Recognizing a mixed polar and nonpolar site on a cupin with a nanobody

The target, a cupin from Alphaproteobacteria, presents a site where tryptophan, histidine and isoleucine side chains lie among charges of both signs. A binder must cover the rings and hydrocarbon while offering the polar groups something in exchange for the water they lose. The binder here is a nanobody, numbered sequentially along its chain, as is the target, rather than by an antibody scheme.

Target sequence: MSTKLDKKTSDLAAERKIASHKILLENDEMIVTHWVFKPGEQTGWHLHEMDYMPIQLSEGKLMFEFPDGSTNEIDYVPRTASIIKAPLEHNAINTSNMDVIALEIEFKK

Starting nanobody: QVQLVESGGGLVQAGGSLRLSCAASGFTIRGAPVYWYRQAPGKEREWVAAIIGAGDKTEYADSVKGRFTISRDNAKNTVYLQMNSLKPEDTAVYYCYVFRARDYWGQGTQVTVSA

Modelled complex:
């Protein structure tokens, strides 16, 4: 039911402003990156080659789009964590009217 | 180490064509999402085109759609930007970009389109 998009995915992707991000920690085992998405900002298309844990730090929404044209929108609830298995290619876009903030922990092993 | 090297820029008259190359090393270009961005003097860097997935799906900024074509040659580990019908507004330094755990930008190649 959440796969129908109110906005065309191509219109959102055409804005193409990349969300602010900063590596907080990198060692032999992991990379920890802090992301701040202003409204309409995105990760850009990327391929996760490592399993990773997103941790939601704010409210708001991210819409994920996938190469096959499908989408999935997730409401952000602070202090929510999950594990996502590689490989995964997607783009994530802040479709809400507030800043969306996340940590991303990528596991090198 | 991931590295991107652009080439093929230069001076061209309006209406002309150029082909930019982005040679990648330290990773395989096949299936990797790759972008072209450009930055004109005094302006913010702006997106131009992207190529994504093993099927080479392409996306373009409205300002270049129909004139520019992004493609890749997996055997040469290289992404191309074919730029046709060039306009003075296309004058910029062109960068290729990939995100692999962190941002990787090439050094840029200058494109100058004279009236």
């Amino acid at each position: 039911m959440s796969t129908k998009l109110d906005k065309k995915t191509s219109d959102l992707a055409a804005e193409r402003k990349i969300a602010s991000h900063k590596i907080l920690l990198e060692n032999d085992e992991m990379i920890v990156t802090h992301w701040v998405f202003k409204p309409g900002e995105q990760t850009g298309w990327h391929l996760h080659e490592m399993d990773y844990m997103p941790i939601q730090l704010s409210e708001g929404k991210l819409m994920f789009e996938f190469p096959d044209g499908s989408t999935n929108e997730i409401d952000y609830v602070p202090r929510t964590a999950s594990i996502i298995k590689a490989p995964l290619e997607h783009n994530a876009i802040n479709t809400s009217n507030m800043d969306v903030i996340a940590l991303e922990i990528e596991f090198k092993k | 180490q991931v590295q991107l090297v652009e080439s093929g820029g230069g001076l061209v008259q309006a209406g002309g064509s150029l082909r930019l190359s982005c040679a990648a090393s330290g990773f395989t270009i096949r299936g990797a999402p790759v972008y072209w961005y450009r930055q004109a003097p005094g302006k913010e860097r702006e997106w131009v085109a992207a190529i994504i997935g093993a099927g080479d799906k392409t996306e373009y900024a409205d300002s270049v759609k129909g004139r520019f074509t992004i493609s890749r040659d997996n055997a040469k580990n290289t992404v191309y930007l074919q730029m046709n019908s060039l306009k003075p507004e296309d004058t910029a330094v062109y960068y290729c970009y990939v995100f692999r755990a962190r941002d990787y930008w090439g050094q840029g190649t200058q494109v100058t389109v004279s009236a």

All structures and binding effects described here are model predictions, not experimental findings. Each mutant is made from, and compared with, the best design so far, called the reference. At first this is the starting nanobody.

I52T, in CDR2, is predicted to impair binding. In the reference, I52 rests against target W45, whereas the mutant cannot be placed reliably on the target. Threonine keeps the branched shape but is smaller and more polar, so it probably covers the indole ring less well.

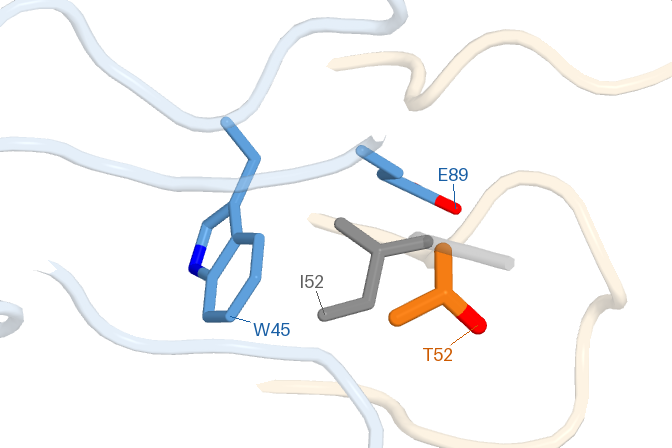
I52T near target W45 and E89, overlaid on the reference pose, with the old side chain gray, the new one orange and target residues blue. The close-ups each come from a single predicted structure, whose polar contacts are dashed; the text follows the consensus of the predictions, so the two can differ.

Y35V, in CDR1, is predicted to destabilize the complex. The tyrosine lies against target G44 and W45 and hydrogen bonds to the W45 backbone. Valine is short and has no polar side-chain group, which may leave that stretch poorly matched, though the mutant's pose is too uncertain to tell.

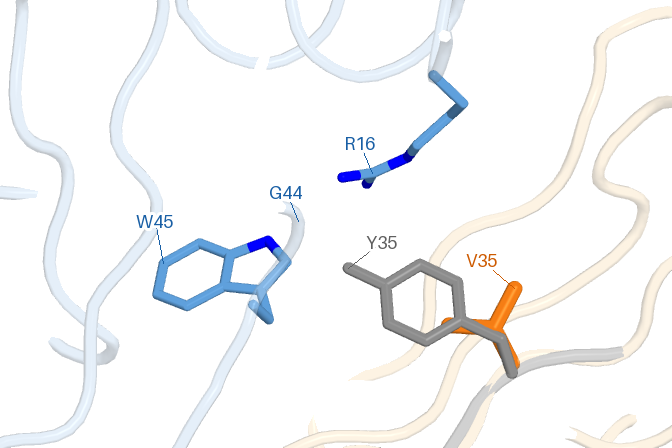
Y35V overlaid on the reference pose, with target R16, G44 and W45.

With E59R, in CDR2, predicted binding is weaker. The glutamate forms a salt bridge with target R16 and a hydrogen bond with W45. No dependable pose emerges for the mutant, plausibly because arginine brings a positive charge toward R16 and cannot accept the hydrogen bond.

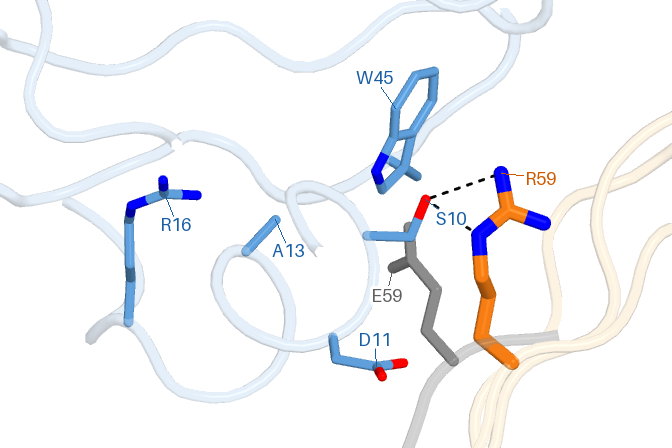
E59R with target S10, D11, A13, R16 and W45.

The CDR2 pair K57R/E59H is predicted to be damaging, and the complex is poorly defined. K57 only grazes target P67, and arginine preserves its charge, while histidine lacks the negative charge that pairs E59 with target R16. The lost salt bridge is the likelier cause, but this mutant cannot separate the two changes.

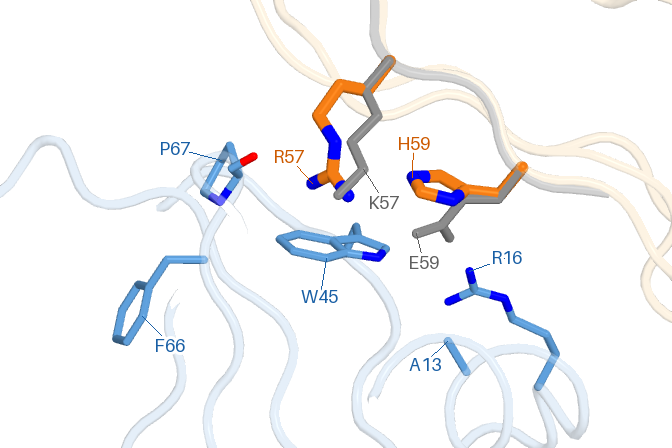
K57R/E59H overlaid on the reference pose, with target A13, R16, W45, F66 and P67.

F99L, in CDR3, is predicted to impair binding. The phenylalanine sits against target W35 and H46, and with leucine the model finds no convincing arrangement. Both side chains are hydrophobic, so the difference suggests that these target rings favor a broad, flat partner.

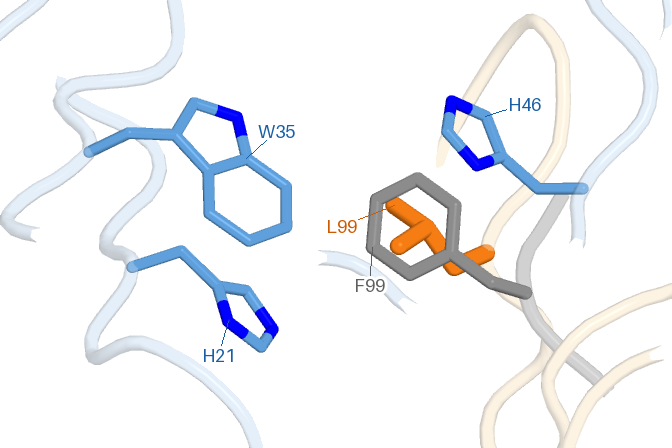
F99L with target H21, W35 and H46.

Predicted binding is weaker for R102Q, also in CDR3. The arginine leans on target I23, a reminder that a charged residue can make nonpolar contacts too. Glutamine gives up both length and charge, and the mutant's uncertain placement does not reveal which matters.

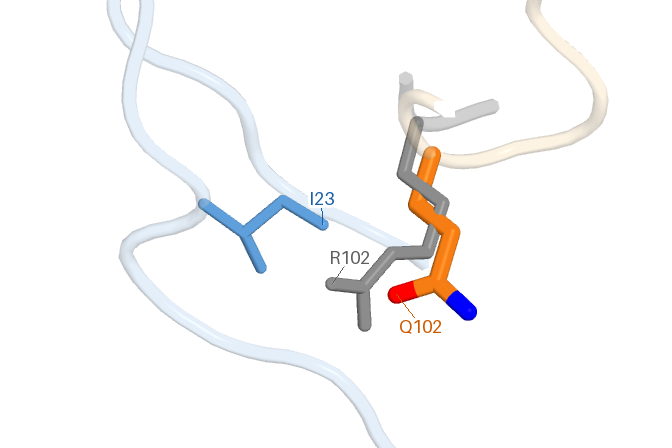
R102Q overlaid on the reference pose, with target I23.

I52S/G53Y, in CDR2, is predicted to destabilize the complex and yields no trustworthy pose. Serine removes most of the hydrocarbon that I52 sets against target W45, and tyrosine adds bulk where the G53 backbone hydrogen bonds to target E89. Either could be responsible.

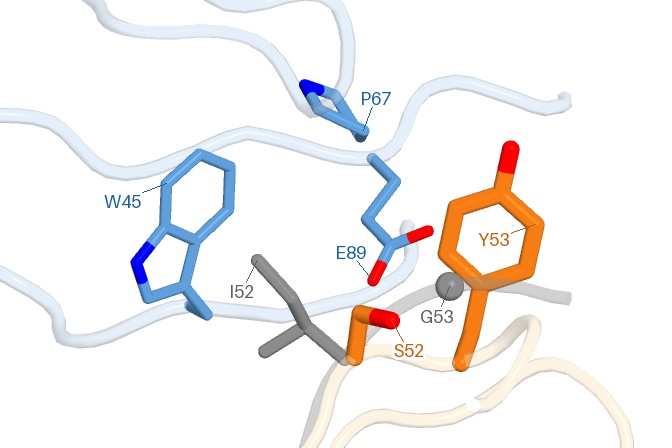
I52S/G53Y overlaid on the reference pose, with target W45, P67 and E89.

A101L, in CDR3, is predicted to be damaging. The alanine lightly brushes target I23, I31, T33, M50 and E106. With so many neighbors, there may be little room for leucine, especially beside a carboxylate, but the mutant's pose is too doubtful to demonstrate crowding.

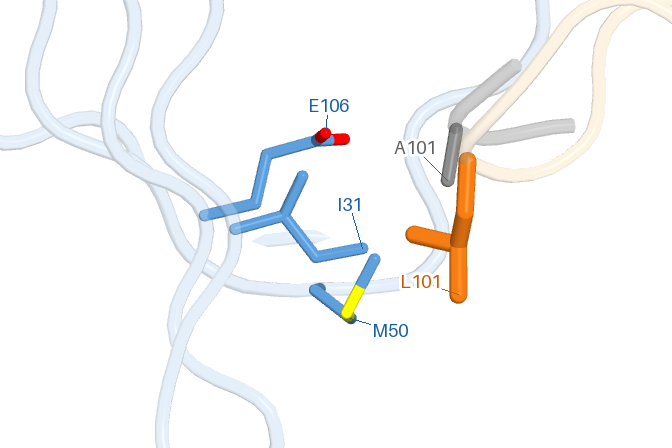
A101L overlaid on the reference pose, with target I31, M50 and E106.

I29L, in CDR1, is predicted to impair binding and leaves the binder's placement unresolved. I29 has no persistent contact with the target, so contacts do not explain the result. Moving the side chain's branch point might disturb the loop's own packing.

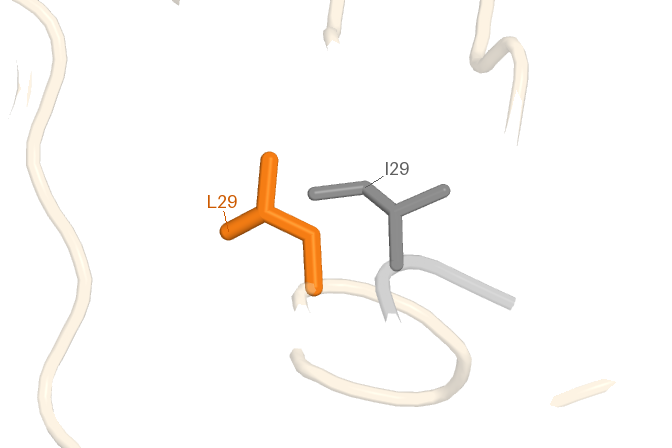
I29L, with no target residue near enough to be drawn.

For P33I, in CDR1, predicted binding is weaker. The proline nestles against target W45, H46 and E89, while the mutant has no well-defined pose. Proline offers a compact ring and restrains the backbone, and isoleucine probably reproduces neither the fit nor the restraint.

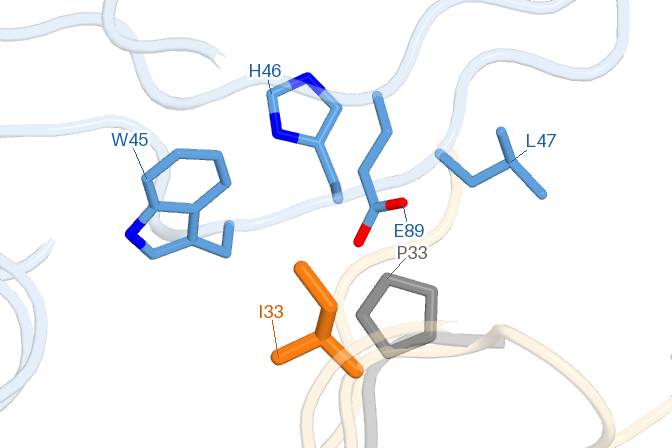
P33I with target W45, H46, L47 and E89.

R30S, in CDR1, is predicted to improve binding greatly. Neither arginine nor serine makes a lasting contact with the target, so the interface offers no direct explanation. Removing a long, positive side chain may alter the loop's conformation or its electrostatics. R30S is carried forward in the new reference.

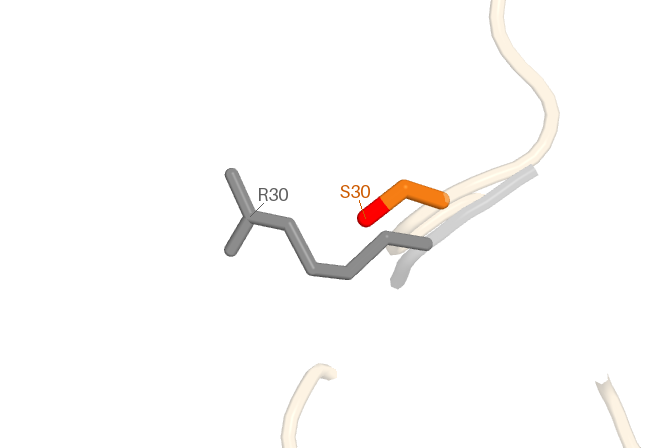
R30S, with no target residue within drawing range.

K57R, now on its own, is predicted to be tolerated, with essentially no change. Lysine skims target P67 and G69, and arginine adds only a glancing contact with F66. This supports blaming E59H in the earlier pair, although the background now differs. The reference keeps K57.

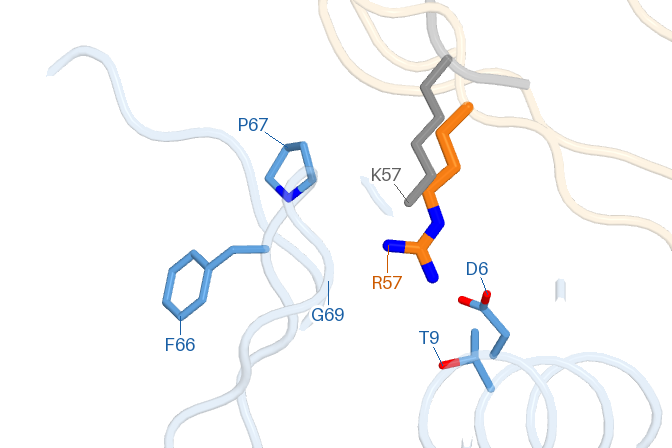
K57R with target D6, T9, F66, P67 and G69.

E59I/Y97M is predicted to destabilize the complex severely, leaving no credible pose. Isoleucine can replace neither the salt bridge to target R16 nor the hydrogen bond to W45. Methionine removes a CDR3 ring that lightly touches target I18 and T43. The result agrees with the other E59 replacements, but Y97M may contribute.

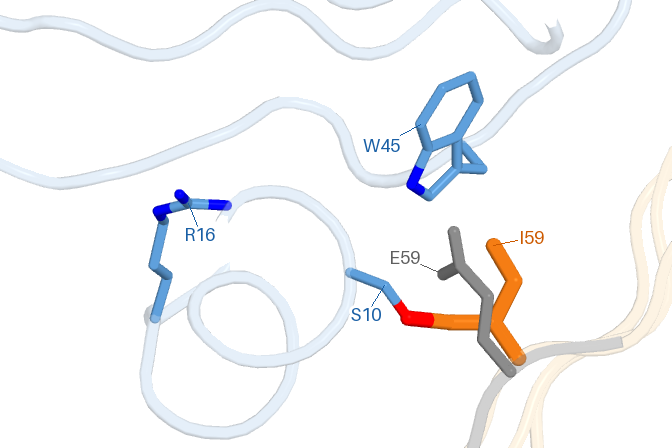
E59I with target S10, R16 and W45.

G53Y/A101N is predicted to be highly damaging. Y53 keeps the backbone hydrogen bond to target E89 and also presses against that residue. N101 exchanges alanine's faint contacts for packing on target I31 and a hydrogen bond to E106, and binder A54 gains contact with target P67. These additions do not account for the loss. Strain or the cost of burying polar groups might, and neither mutation can be singled out.

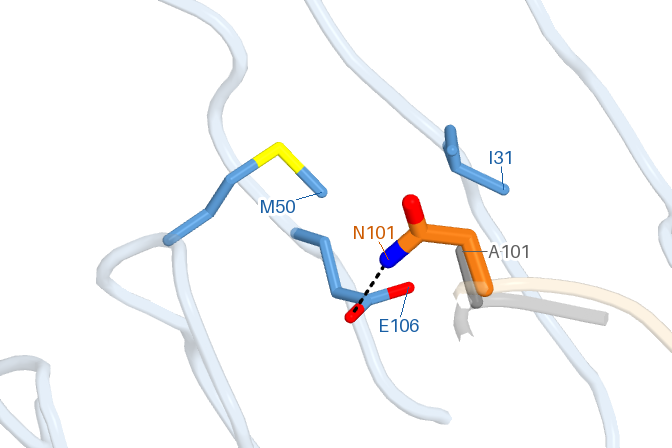
A101N with target I31, M50 and E106.

A32S/G55T is predicted to stabilize the complex. Position 32, in CDR1, has no regular target contact before or after. In CDR2, threonine reaches target P67, which G55 does not. Binder I52 and A54 also come to rest on P67, and the A54 backbone gains a hydrogen bond to target E89. CDR2 appears better seated, although a contribution from A32S cannot be excluded. Both mutations join R30S in the reference.

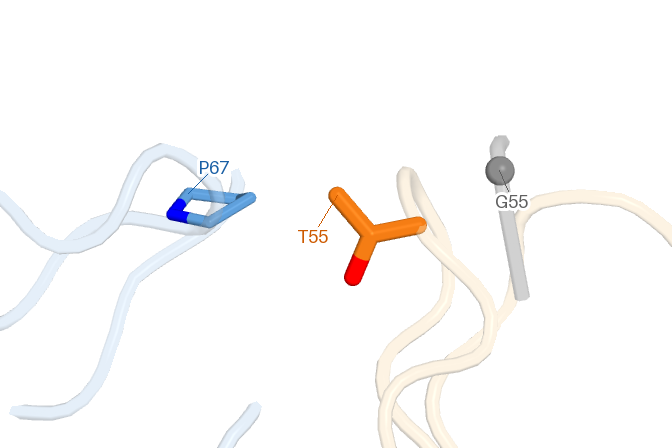
G55T with target P67.

G53V is predicted to impair binding. Valine retains the backbone hydrogen bond to target E89 and adds side-chain contact with it. Hydrocarbon is a poor partner for a carboxylate, and the loop may depend on glycine's conformational freedom. Either reading also fits the two mutants containing G53Y.

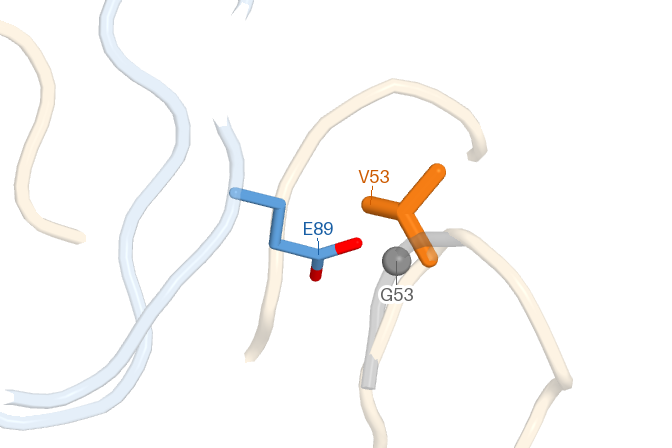
G53V with target E89.

With Y35Q, predicted binding is much stronger. Glutamine only grazes target G44 and W45, giving up tyrosine's packing and its hydrogen bond to the W45 backbone, while framework W105 of the binder gains contact with target I18. A slimmer side chain may let the nanobody settle differently. Since valine fares poorly in the starting background, shrinking the residue seems insufficient, and glutamine's reach or polarity may count. Y35Q is added to the reference.

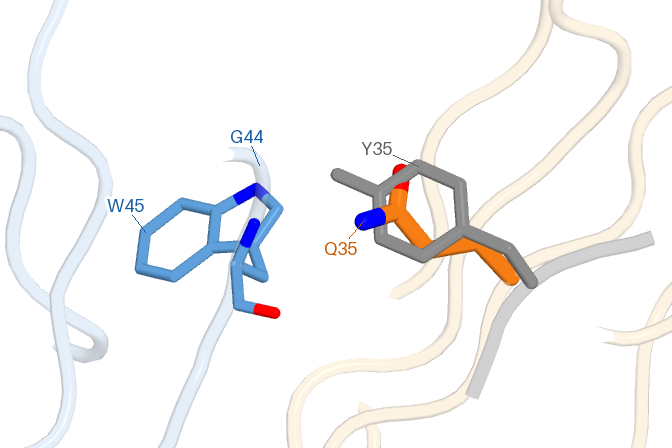
Y35Q with target G44 and W45.

R102L is predicted to impair binding sharply. In the current reference, R102 both lies against target I23 and forms a salt bridge with target E26. Leucine keeps only the nonpolar contact. Binder F99 gains a backbone-to-backbone hydrogen bond with target L47, and binder R100 packs on L47, but the contact between binder W105 and target I18 disappears. Together with R102Q, this suggests that arginine's charge and length help position CDR3.

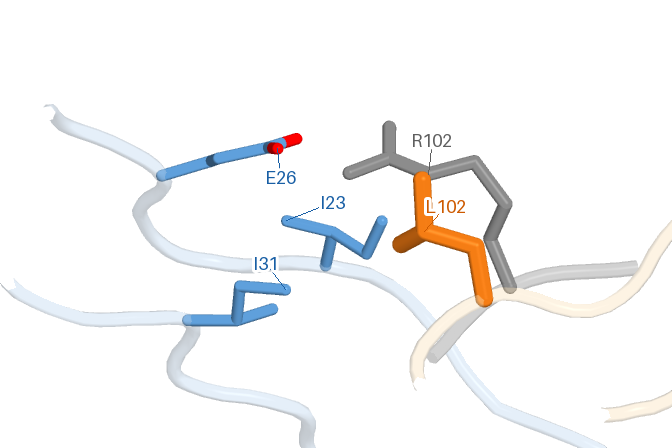
R102L with target I23, E26 and I31.

R100K, in CDR3, is predicted to be tolerated, leaving binding about the same. Lysine preserves the salt bridge that arginine makes with target E49, so positive charge seems to matter more here than the shape of the group carrying it. The reference retains R100.

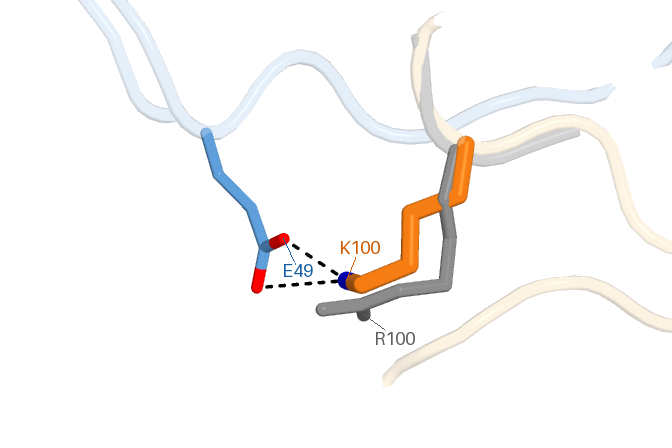
R100K with target E49.

The best design overall is R30S/A32S/Y35Q/G55T. Its predicted binding is much stronger than that of the starting nanobody, and its interface is modelled with confidence.

Final nanobody: QVQLVESGGGLVQAGGSLRLSCAASGFTISGSPVQWYRQAPGKEREWVAAIIGATDKTEYADSVKGRFTISRDNAKNTVYLQMNSLKPEDTAVYYCYVFRARDYWGQGTQVTVSA

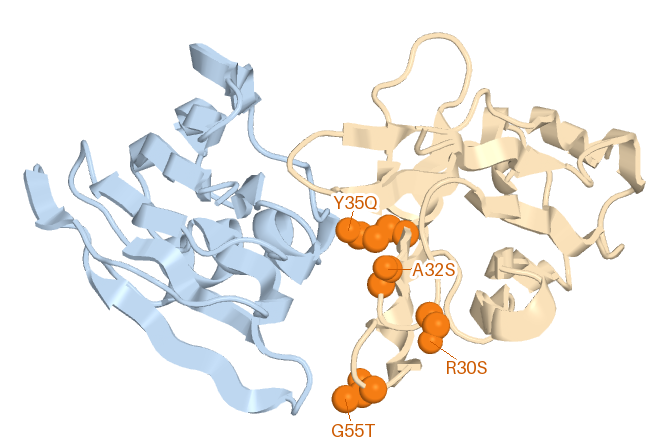
The final complex, with the target pale blue, the binder pale orange and side chains that differ from the start shown as orange spheres.

For this target, the predictions favor close, shape-matched cover of its rings. Binder P33 and I52 supply compact hydrocarbon against target W45, and aromatic F99 meets target W35 and H46. Binder I52, A54 and T55 gather on target P67, while the backbones of G53 and A54 hydrogen bond to target E89. Target I18 is covered by binder Y37, Y97 and W105, although their individual importance is not established.

The predictions also favor complementary charges: glutamate at binder 59 for target R16, despite the nearby like charge of target E65; arginine at 102 for target E26 and I23; and either arginine or lysine at 100 for target E49. Binder E44 pairs with target K17 and binder D103 hydrogen bonds to target H21, but neither is tested by mutation.

Elsewhere on the binder, the preferred residues are serine at 30, glutamine at 35, and S32 together with T55. The changes to avoid are removing the charge at 59 or 102, trimming I52 or F99, replacing P33 or I29, putting valine at 35, and enlarging G53 or A101. Added contact alone is a poor guide to predicted binding at this site.